# Shaping an antibody against an integration host factor-like protein

The target, an integration host factor-like helix-two turn-helix domain-containing protein: MVLKDLSDEDRAKARAKALEARTRRASIKNEFATGNLTISQILELVPSDEAVGRLRVGELLEALPGVGTVRASTIMHKLGISESRRMRGLGRKQKNALTEYFSTDSKSNSRAR

The starting antibody Fv: VH: EVQLVQSGAEVKKPGASVKVSCKASGYTLTDDYMYWVRQAPGQGLEWIGEILTDTGETNFNEKFKSRATLTVDTSTSTAYLELSSLRSEDTAVYYCARGDRYEYWGQGTLVTVSS VL: DIQMTQSPSSLSASVGDRVTITCKASQNIKKYLAWFQQKPGKAPKGLIRSASILQSGVPSRFSGSGSGTDFTLTISSLQPEDFATYYCQQREDDVLTFGQGTKVEIK

Folding the sequences together gives this model.
């Protein structure tokens, strides 16, 4: 009986899924940084994309040009969002605040196009 | 003052279920997680799972996923952990904890599983 | 699951000593590590979040450092009330895991 072989296959599948999710999140961060995706469009992906749902809000903000750890933390504090919060963990008020912050009138000014 | 107050100690037989309550006062159960952690006598801390109180969305330690249910009643500001098919190794103090930063902990609920 | 290994498992130190506890993750957890203090018969108390951010009301003698896989909790001048068990926890994964704990005893 080769229960070990089934376990090894399961571990390999888990590693591949984790890599795929990390790659997906990196792609989303890049699209946000370059203005190819807006915060609203990313939020719309959350219900159907597990990797996007697991993306940390702070890490997404840090992808923006000119936004480092301190500035991302400042933005999140102003919006009432914990520093460890994931996209899927945003409540309605937090989603609205985040979307409003990055509207075309926003002083946060990390240019989305 | 922010408080999480848990239900009292329970004694259960193997195969039974237990439902532990965690009532929040001093703030509103919205837009944040409620976490559940247990500690067997003389042992370390073990994470059971979490529930986002706004949406009801849950994540579990796989060890508990088939036996644990997390719910929230926002009208009473109370979170619940139900654990079914109890075994003697489920004897532990069960804690609720509030917030991404684990700033608020309940006092703990001792669940003893014995025949 | 991400394994969290603390060292030492226990230590004895004198009041005023600098105490260092380490926590090692089995894979990269970035900065998503928390430290907790637990006294006998009490619920755990959060000390540090995101590797280095001190929780409200925690004395400044506590500090945390590290990122990736290697993390440190430091108590710069141990006080009698610091006798407790300390736990690290990773919060990078969906499944959160604790270290096994470090018991600090006052000589």
């Amino acid at each position: 009986m080769v229960l070990k072989d089934l376990s090894d296959e399961d571990r390999a599948k888990a590693r591949a899924k984790a890599l795929e999710a990390r790659t997906r999140r990196a792609s989303i961060k890049n699209e946000f940084a370059t203005g190819n995706l807006t915060i609203s469009q990313i939020l719309e992906l959350v219900p159907s994309d597990e990797a996007v749902g697991r993306l940390r809000v702070g890490e997404l903000l840090e992808a923006l040009p000119g936004v480092g750890t301190v500035r991302a933390s400042t933005i999140m504090h102003k919006l009432g969002i914990s520093e460890s919060r994931r996209m899927r963990g945003l409540g309605r008020k937090q989603k609205n605040a985040l979307t409003e912050y990055f509207s075309t009138d926003s002083k946060s000014n990390s240019r989305a196009r | 003052e922010v408080q999480l107050v848990q239900s009292g100690a329970e004694v259960k037989k193997p195969g039974a279920s237990v439902k532990v309550s965690c009532k929040a006062s001093g703030y509103t159960l919205t837009d944040d997680y409620m976490y559940w952690v247990r500690q067997a006598p003389g042992q370390g801390l073990e994470w059971i799972g979490e529930i986002l109180t706004d949406t009801g969305e849950t994540n579990f330690n796989e060890k508990f996923k088939s036996r644990a249910t997390l719910t929230v009643d926002t009208s009473t500001s109370t979170a619940y952990l139900e654990l079914s098919s109890l075994r003697s190794e489920d004897t532990a103090v069960y804690y609720c904890a509030r917030g991404d930063r684990y700033e608020y902990w309940g006092q703990g609920t001792l669940v003893t599983v014995s025949s | 699951d991400i394994q969290m290994t603390q060292s030492p498992s226990s230590l004895s130190a004198s009041v005023g000593d600098r105490v260092t506890i380490t926590c090692k993750a089995s894979q990269n957890i970035k900065k998503y590590l928390a430290w907790f203090q637990q006294k006998p018969g009490k619920a755990p108390k959060g000390l540090i979040r995101s590797a280095s951010i001190l929780q409200s009301g925690v004395p400044s003698r506590f500090s945390g450092s590290g990122s990736g896989t290697d993390f440190t909790l430091t108590i710069s001048s141990l006080q009698p009330e610091d006798f407790a068990t300390y736990y690290c926890q990773q919060r990078e994964d969906d499944v959160l895991t604790f270290g096994q704990g470090t018991k600090v005893e006052i000589k």

The site is mostly basic. Target Arg54, Arg56, Arg85, Arg86 and Arg88 face acidic antibody residues, while target Glu83 offers a negative charge and target Gly89 and Gly91 allow close packing. Numbering is sequential along each chain.

All structures here, and all verdicts on whether binding rises, falls or holds, are computed rather than measured. Each round is compared with the parent sequence, the best design so far.

## The charged contacts

Round 1. I only have budget for variants that improve binding. Does heavy-chain Asp32→Tyr/Asn59→Ser with light-chain Asp94→Trp qualify?

Prediction: It doesn't; binding falls sharply. In the parent sequence, heavy-chain Asp32 pairs with target Arg85, and light-chain Asp94 with target Arg54, Arg86 and Arg88. The variant cannot be placed reliably, plausibly because neutral rings cannot replace those salt bridges.

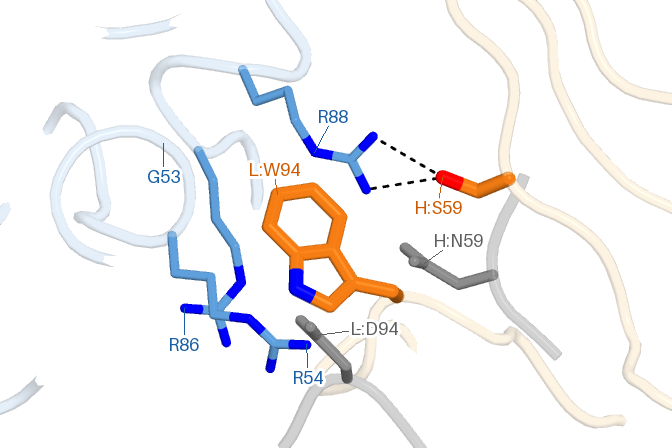
Light-chain Asp94→Trp and heavy-chain Asn59→Ser near target Arg54, Arg86 and Arg88, with old side chains gray, new ones orange and target residues blue. In every panel, a dashed line is a polar contact in that particular model; the description keeps to bonds found in a majority of the models.

Round 2. If the light-chain Ser50→Gly/Arg91→Lys variant were made, would it lose grip on the target?

Prediction: No, its grip would tighten, and it becomes the parent sequence. Light-chain Gly50 hydrogen-bonds to target Glu83 through its backbone, and light-chain Lys91 keeps the backbone bond to target Arg56. Light-chain Asp94 loses its salt bridge to target Arg86, so the contacts leave the gain unexplained.

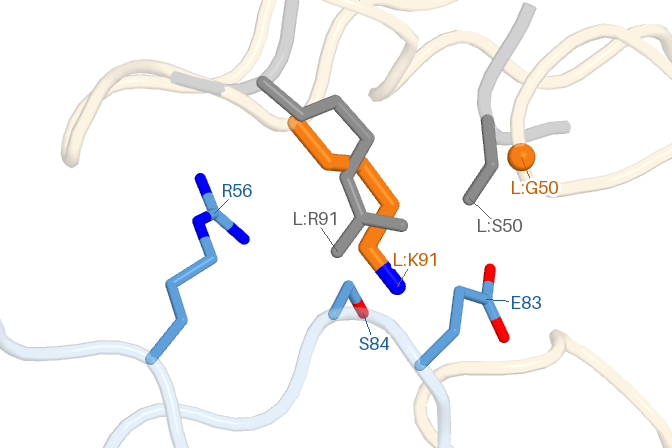
Light-chain Ser50→Gly/Arg91→Lys beside target Arg56, Glu83 and Ser84.

Round 3. Does heavy-chain Asp32→Glu with light-chain Tyr32→Ala/Asp93→Tyr hurt binding?

Prediction: Yes, badly, and no dependable complex emerges. Light-chain Tyr32 lies against target Arg56 and Ser84 and hydrogen-bonds to target Glu59. Alanine is probably too small to substitute, though the other changes may contribute.

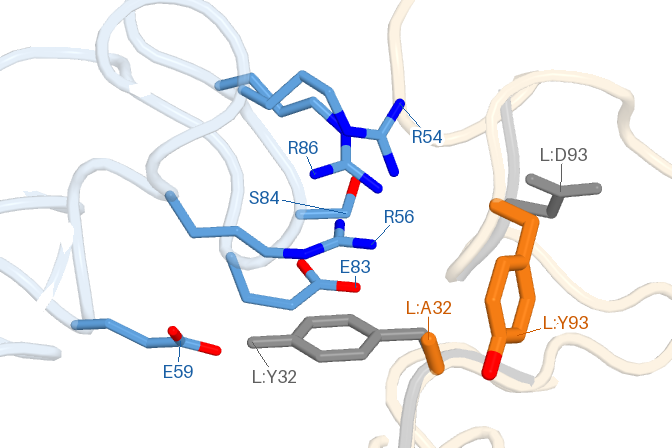
Light-chain Tyr32→Ala/Asp93→Tyr, overlaid on the parent pose near target Arg56, Glu59 and Arg86.

Round 4. Does light-chain Arg49→Lys/Glu92→Ser/Asp94→Asn qualify as an improvement?

Prediction: It doesn't; binding drops steeply, with no trustworthy placement. Lysine keeps the charge facing target Glu83, but neutralizing light-chain Glu92 and Asp94 removes salt-bridge partners for target Arg56, Arg54 and Arg88, a likely cost.

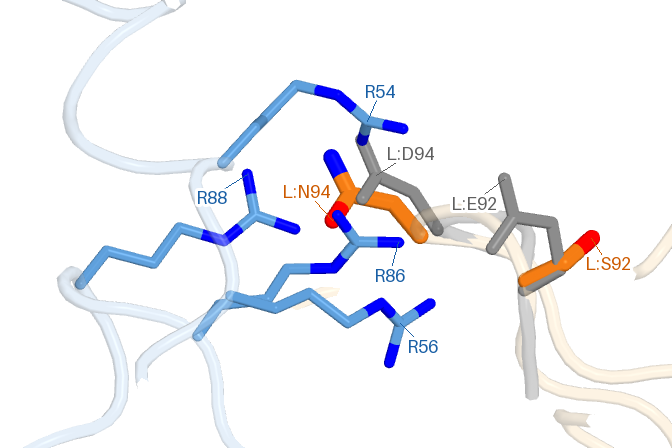
Light-chain Glu92→Ser/Asp94→Asn, overlaid on the parent pose near target Arg54, Arg56 and Arg88.

## Around the target's glycine turn

Round 5. Would heavy-chain Leu52→Tyr with light-chain Val95→Thr loosen the grip?

Prediction: No, it stays about the same, and the parent sequence stands. The tyrosine keeps leucine's contact with target Gly89 and adds packing and a hydrogen bond to target Arg88. Heavy-chain Asp31 loses its hold on target Gly91 and Arg92, perhaps offsetting this.

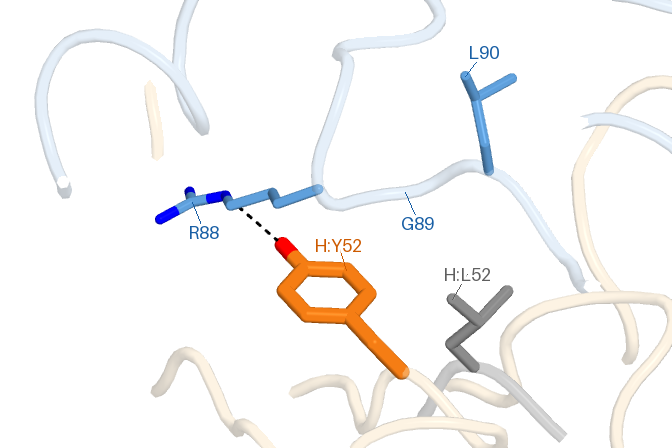
Heavy-chain Leu52→Tyr beside target Arg88, Gly89 and Leu90.

Round 6. Does heavy-chain Asp54→Gln with light-chain Arg49→Tyr hurt binding?

Prediction: Yes, severely, leaving the binding mode uncertain. Heavy-chain Asp54 pairs with target Arg92, and light-chain Arg49 with target Glu83. Both replacements are neutral, so either lost salt bridge could matter.

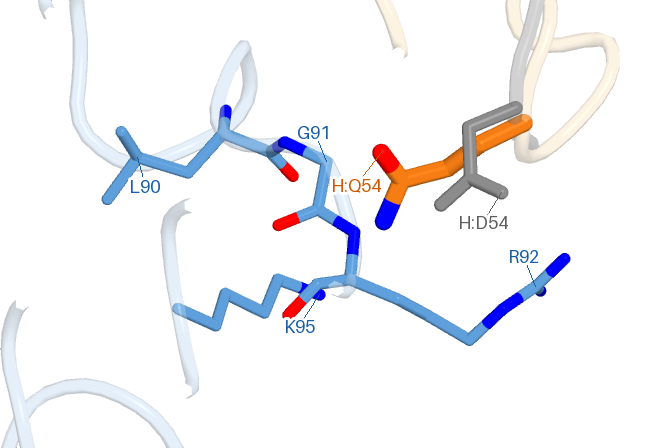
Heavy-chain Asp54→Gln, overlaid on the parent pose near target Gly91, Arg92 and Lys95.

Round 7. Does heavy-chain Glu57→Thr with light-chain Gly50→Ser/Leu96→Pro earn a place in my budget?

Prediction: It does; binding goes up, and these changes carry forward. The restored serine hydrogen-bonds to target Glu83, while the threonine and proline make no lasting contact. The antibody shifts: heavy-chain Asp31 bonds to target Gln94, and heavy-chain Asp32 leaves target Arg85 to rest against target Lys93. The benefit may be indirect, perhaps through loop shape.

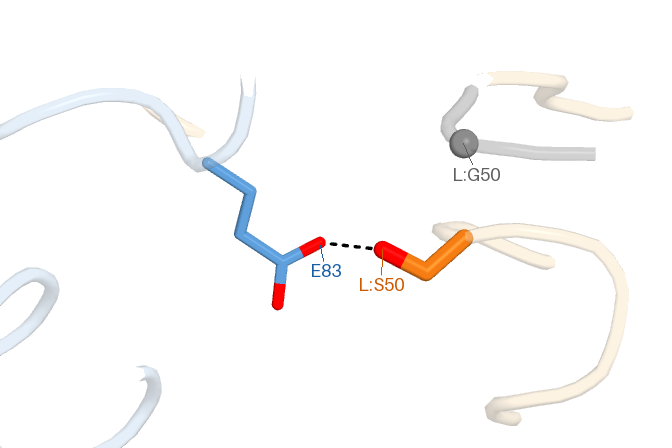
Light-chain Gly50→Ser beside target Glu83.

Round 8. Would a heavy-chain Leu52→Tyr/Tyr102→Phe variant lose grip?

Prediction: No, its grip is essentially unchanged, and it is not kept. The new tyrosine engages target Arg88 and Gly89, while the phenylalanine finds no steady partner. As the antibody moves, heavy-chain Asp32 regains target Arg85 but heavy-chain Asp31 loses its bond to target Gln94, apparently an even trade.

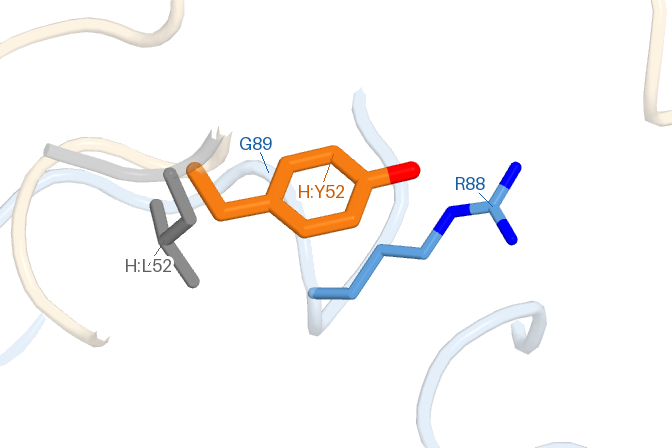
Heavy-chain Leu52→Tyr near target Arg88 and Gly89, with the parent overlaid on the new pose.

Round 9. Does heavy-chain Thr30→Ile/Tyr33→His/Leu52→Phe hurt binding?

Prediction: Yes, greatly. In a shifted pose, isoleucine meets target Arg92 and phenylalanine meets target Arg88 and Gly89. Histidine keeps tyrosine's bond to the target Gly89 backbone but loses its packing against target Arg85, which may outweigh the additions.

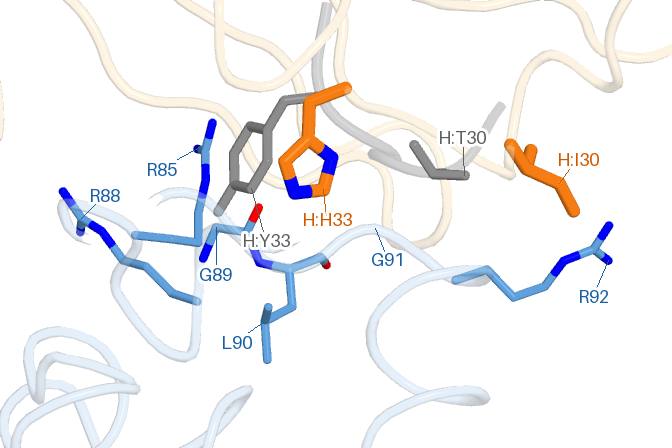
Heavy-chain Thr30→Ile/Tyr33→His near target Arg85, Gly89 and Arg92, with the parent overlaid on the new pose.

Round 10. Does heavy-chain Asp31→Asn/Tyr35→Leu/Leu52→Ile qualify as an improvement?

Prediction: It doesn't; binding is far weaker. Asparagine loses the hydrogen bond to target Gln94, and leucine cannot make tyrosine's bond to target Arg85. Isoleucine settles on target Gly89 as the antibody moves, seemingly too little to repay the lost polar contacts.

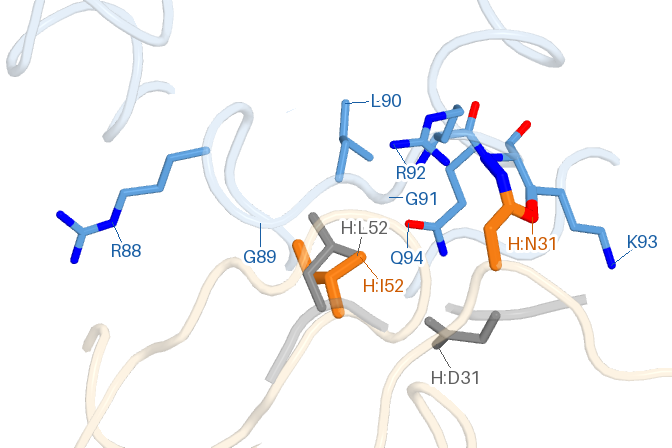
Heavy-chain Asp31→Asn/Leu52→Ile near target Gly89, Gly91 and Gln94, with the parent overlaid on the new pose.

## CDR-H3 and its neighbours

Round 11. Would heavy-chain Thr30→Ser/Asp100→Ile/Glu103→Ile loosen the grip?

Prediction: Yes, drastically, and no clear arrangement emerges. Heavy-chain Asp100 hydrogen-bonds to target His77 and lies along target Gly80, Ile81 and Ser82; the other replaced residues only graze the target. Trading acids for hydrocarbon probably suits this polar surface poorly.

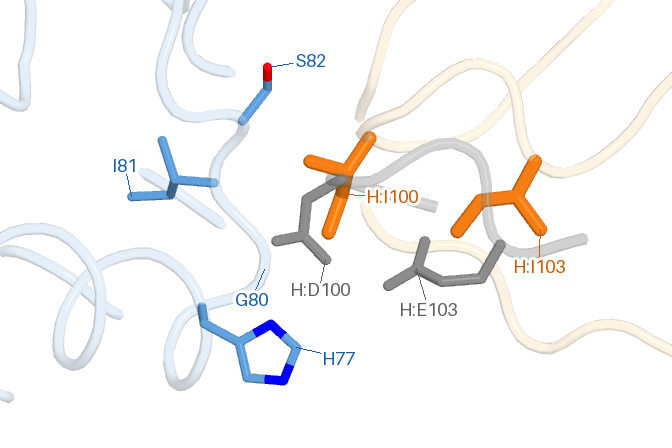
Heavy-chain Asp100→Ile/Glu103→Ile near target His77, Gly80 and Ser82.

Round 12. Does heavy-chain Tyr33→Ile/Asp100→Thr with light-chain Lys91→Met hurt binding?

Prediction: Yes, heavily. The variant gives up the ring lying on target Arg85 and Gly89 and the carboxylate bonded to target His77. Either could matter, but without a reliable structure or single changes, the causes stay entangled.

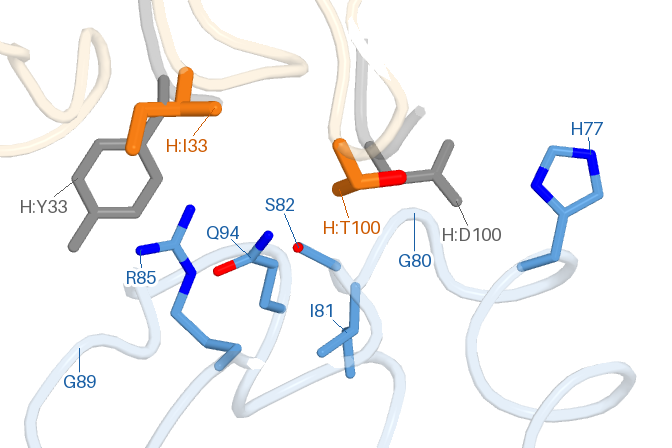
Heavy-chain Tyr33→Ile/Asp100→Thr, overlaid on the parent pose near target His77, Arg85 and Gly89.

## CDR-H2 and the light-chain contacts

Round 13. Does heavy-chain Leu52→Tyr/Thr55→Ser with light-chain Val95→Thr qualify for my budget?

Prediction: It qualifies; binding rises, and this becomes the parent sequence. The tyrosine bonds to target Arg88 and covers target Gly89. The antibody shifts, letting heavy-chain Thr30 and Asp31 bond to the backbone of target Arg92 and Lys93. The same tyrosine contacts bring no net gain in rounds 5 and 8, so the combination seems to matter, although the serine only brushes target Pro47.

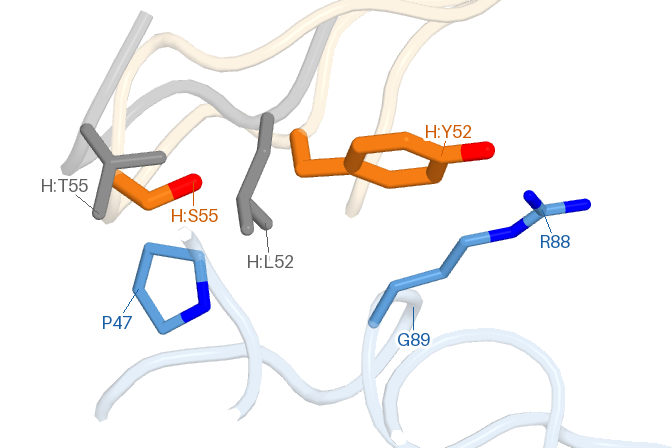
Heavy-chain Leu52→Tyr/Thr55→Ser near target Pro47, Arg88 and Gly89, with the previous parent overlaid on the new pose.

Round 14. Would heavy-chain Tyr52→Asp/Ser55→Glu with light-chain Lys91→Gln lose grip?

Prediction: Yes, its grip would loosen greatly. The ring's contacts with target Arg88 and Gly89 vanish, and the glutamine's backbone bonds to target Ser84 instead of Arg56. Glutamate gains a salt bridge to target Arg92 in the altered pose, suggesting that extra negative charge is not enough.

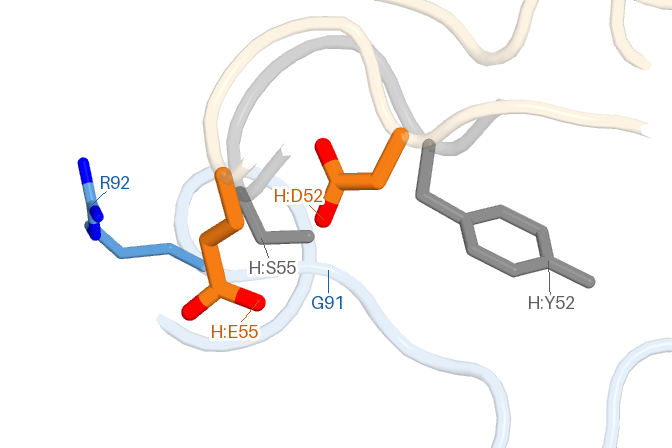
Heavy-chain Tyr52→Asp/Ser55→Glu near target Gly91 and Arg92, with the parent overlaid on the new pose.

Round 15. Does heavy-chain Gly99→Leu with light-chain Arg49→Lys hurt binding?

Prediction: Yes, substantially. Lysine still touches target Glu83 but loses arginine's salt bridge. Leucine makes no lasting contact, yet its bulk may disturb the loop: the antibody shifts, and heavy-chain Asp32 loses its pairing with target Arg85.

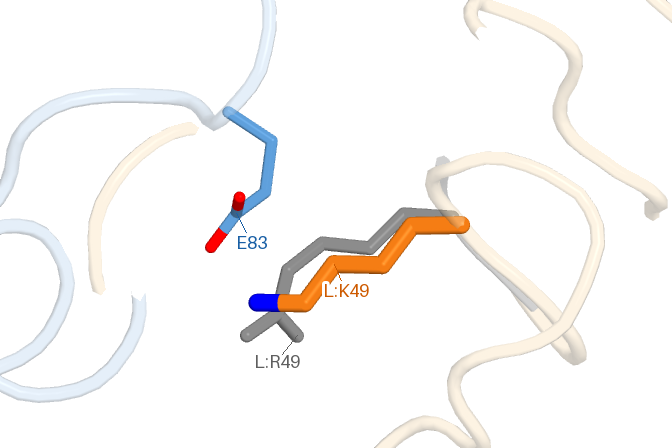
Light-chain Arg49→Lys beside target Glu83, with the parent overlaid on the new pose.

Round 16. Does heavy-chain Tyr52→Val with light-chain Tyr32→Lys/Asp94→Ile count as an improvement?

Prediction: It doesn't; binding plunges, with no credible complex. Valine cannot make tyrosine's bond to target Arg88, isoleucine cannot pair with target Arg54 or Arg88, and lysine may repel target Arg56, where the parent sequence places a ring.

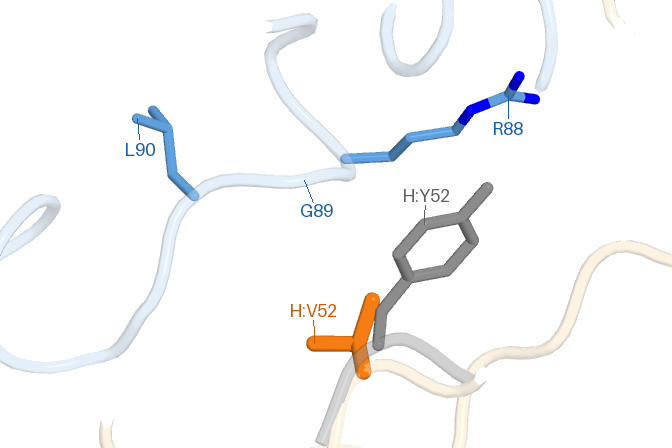
Heavy-chain Tyr52→Val, overlaid on the parent pose near target Arg88, Gly89 and Leu90.

Round 17. Would heavy-chain Asp32→Trp with light-chain Tyr32→Ala loosen the grip?

Prediction: Yes, sharply, and the variant's placement is unresolved. It removes both the acid paired with target Arg85 and the ring against target Arg56 and Ser84, probably weakening each chain's hold.

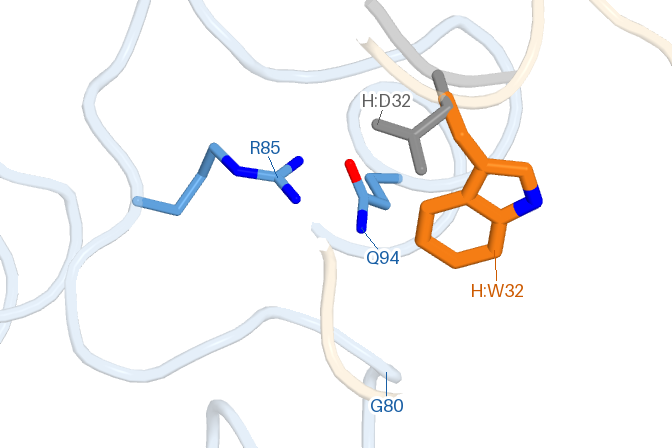
Heavy-chain Asp32→Trp near target Gly80, Arg85 and Gln94.

Round 18. Does heavy-chain Tyr52→Glu with light-chain Glu92→Tyr hurt binding?

Prediction: Yes, by a wide margin. Light-chain Tyr92 keeps the backbone bonds to target Arg56 and Arg86 but forfeits the salt bridge to the former. In the shifted complex, heavy-chain Glu52 rests on target Gly91 instead of engaging target Arg88. Both losses plausibly contribute.

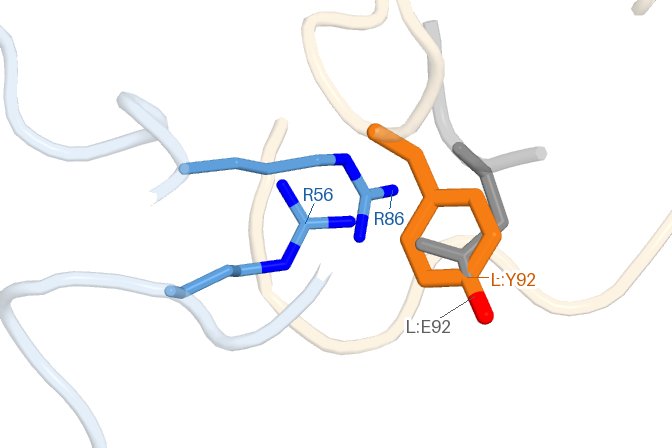
Light-chain Glu92→Tyr beside target Arg56 and Arg86.

## The whole interface

The best design comes from round 13: VH: EVQLVQSGAEVKKPGASVKVSCKASGYTLTDDYMYWVRQAPGQGLEWIGEIYTDSGTTNFNEKFKSRATLTVDTSTSTAYLELSSLRSEDTAVYYCARGDRYEYWGQGTLVTVSS VL: DIQMTQSPSSLSASVGDRVTITCKASQNIKKYLAWFQQKPGKAPKGLIRSASILQSGVPSRFSGSGSGTDFTLTISSLQPEDFATYYCQQKEDDTPTFGQGTKVEIK

It carries heavy-chain Leu52→Tyr/Thr55→Ser/Glu57→Thr and light-chain Arg91→Lys/Val95→Thr/Leu96→Pro. It is predicted to bind far better than the start, with a confidently modelled interface.

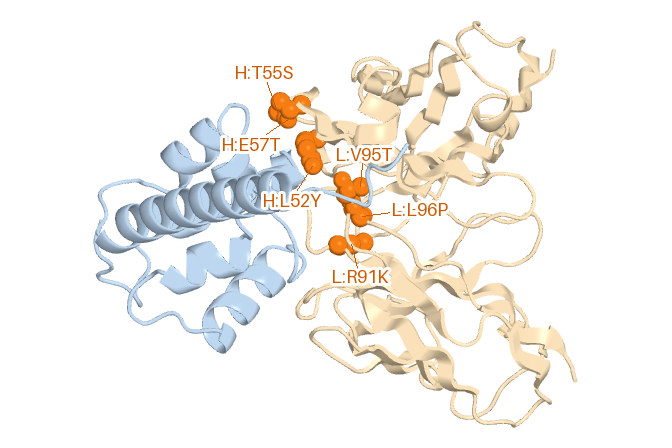
The final complex, with the target pale blue, the antibody pale orange and side chains that differ from the start as orange spheres.

The predictions favor well-placed acids: heavy-chain Asp32 and Asp100 at target Arg85, heavy-chain Asp54 at target Arg92 and Lys95, light-chain Glu92 at target Arg56, and light-chain Asp94 at target Arg54 and Arg88, despite nearby target Glu50. At target Glu83 they favor the positive charge of light-chain Arg49, with light-chain Ser50 hydrogen-bonding alongside.

Tyrosines supply much of the packing: heavy-chain Tyr33 and Tyr52 around target Arg85, Arg88 and Gly89, and light-chain Tyr32 against target Arg56 and Ser84. Leucine also serves at heavy-chain position 52.

The predictions argue against neutralizing those acids, replacing light-chain Arg49 even with lysine, or swapping those rings for small or charged side chains. Because every round combines changes, each position's role remains an inference.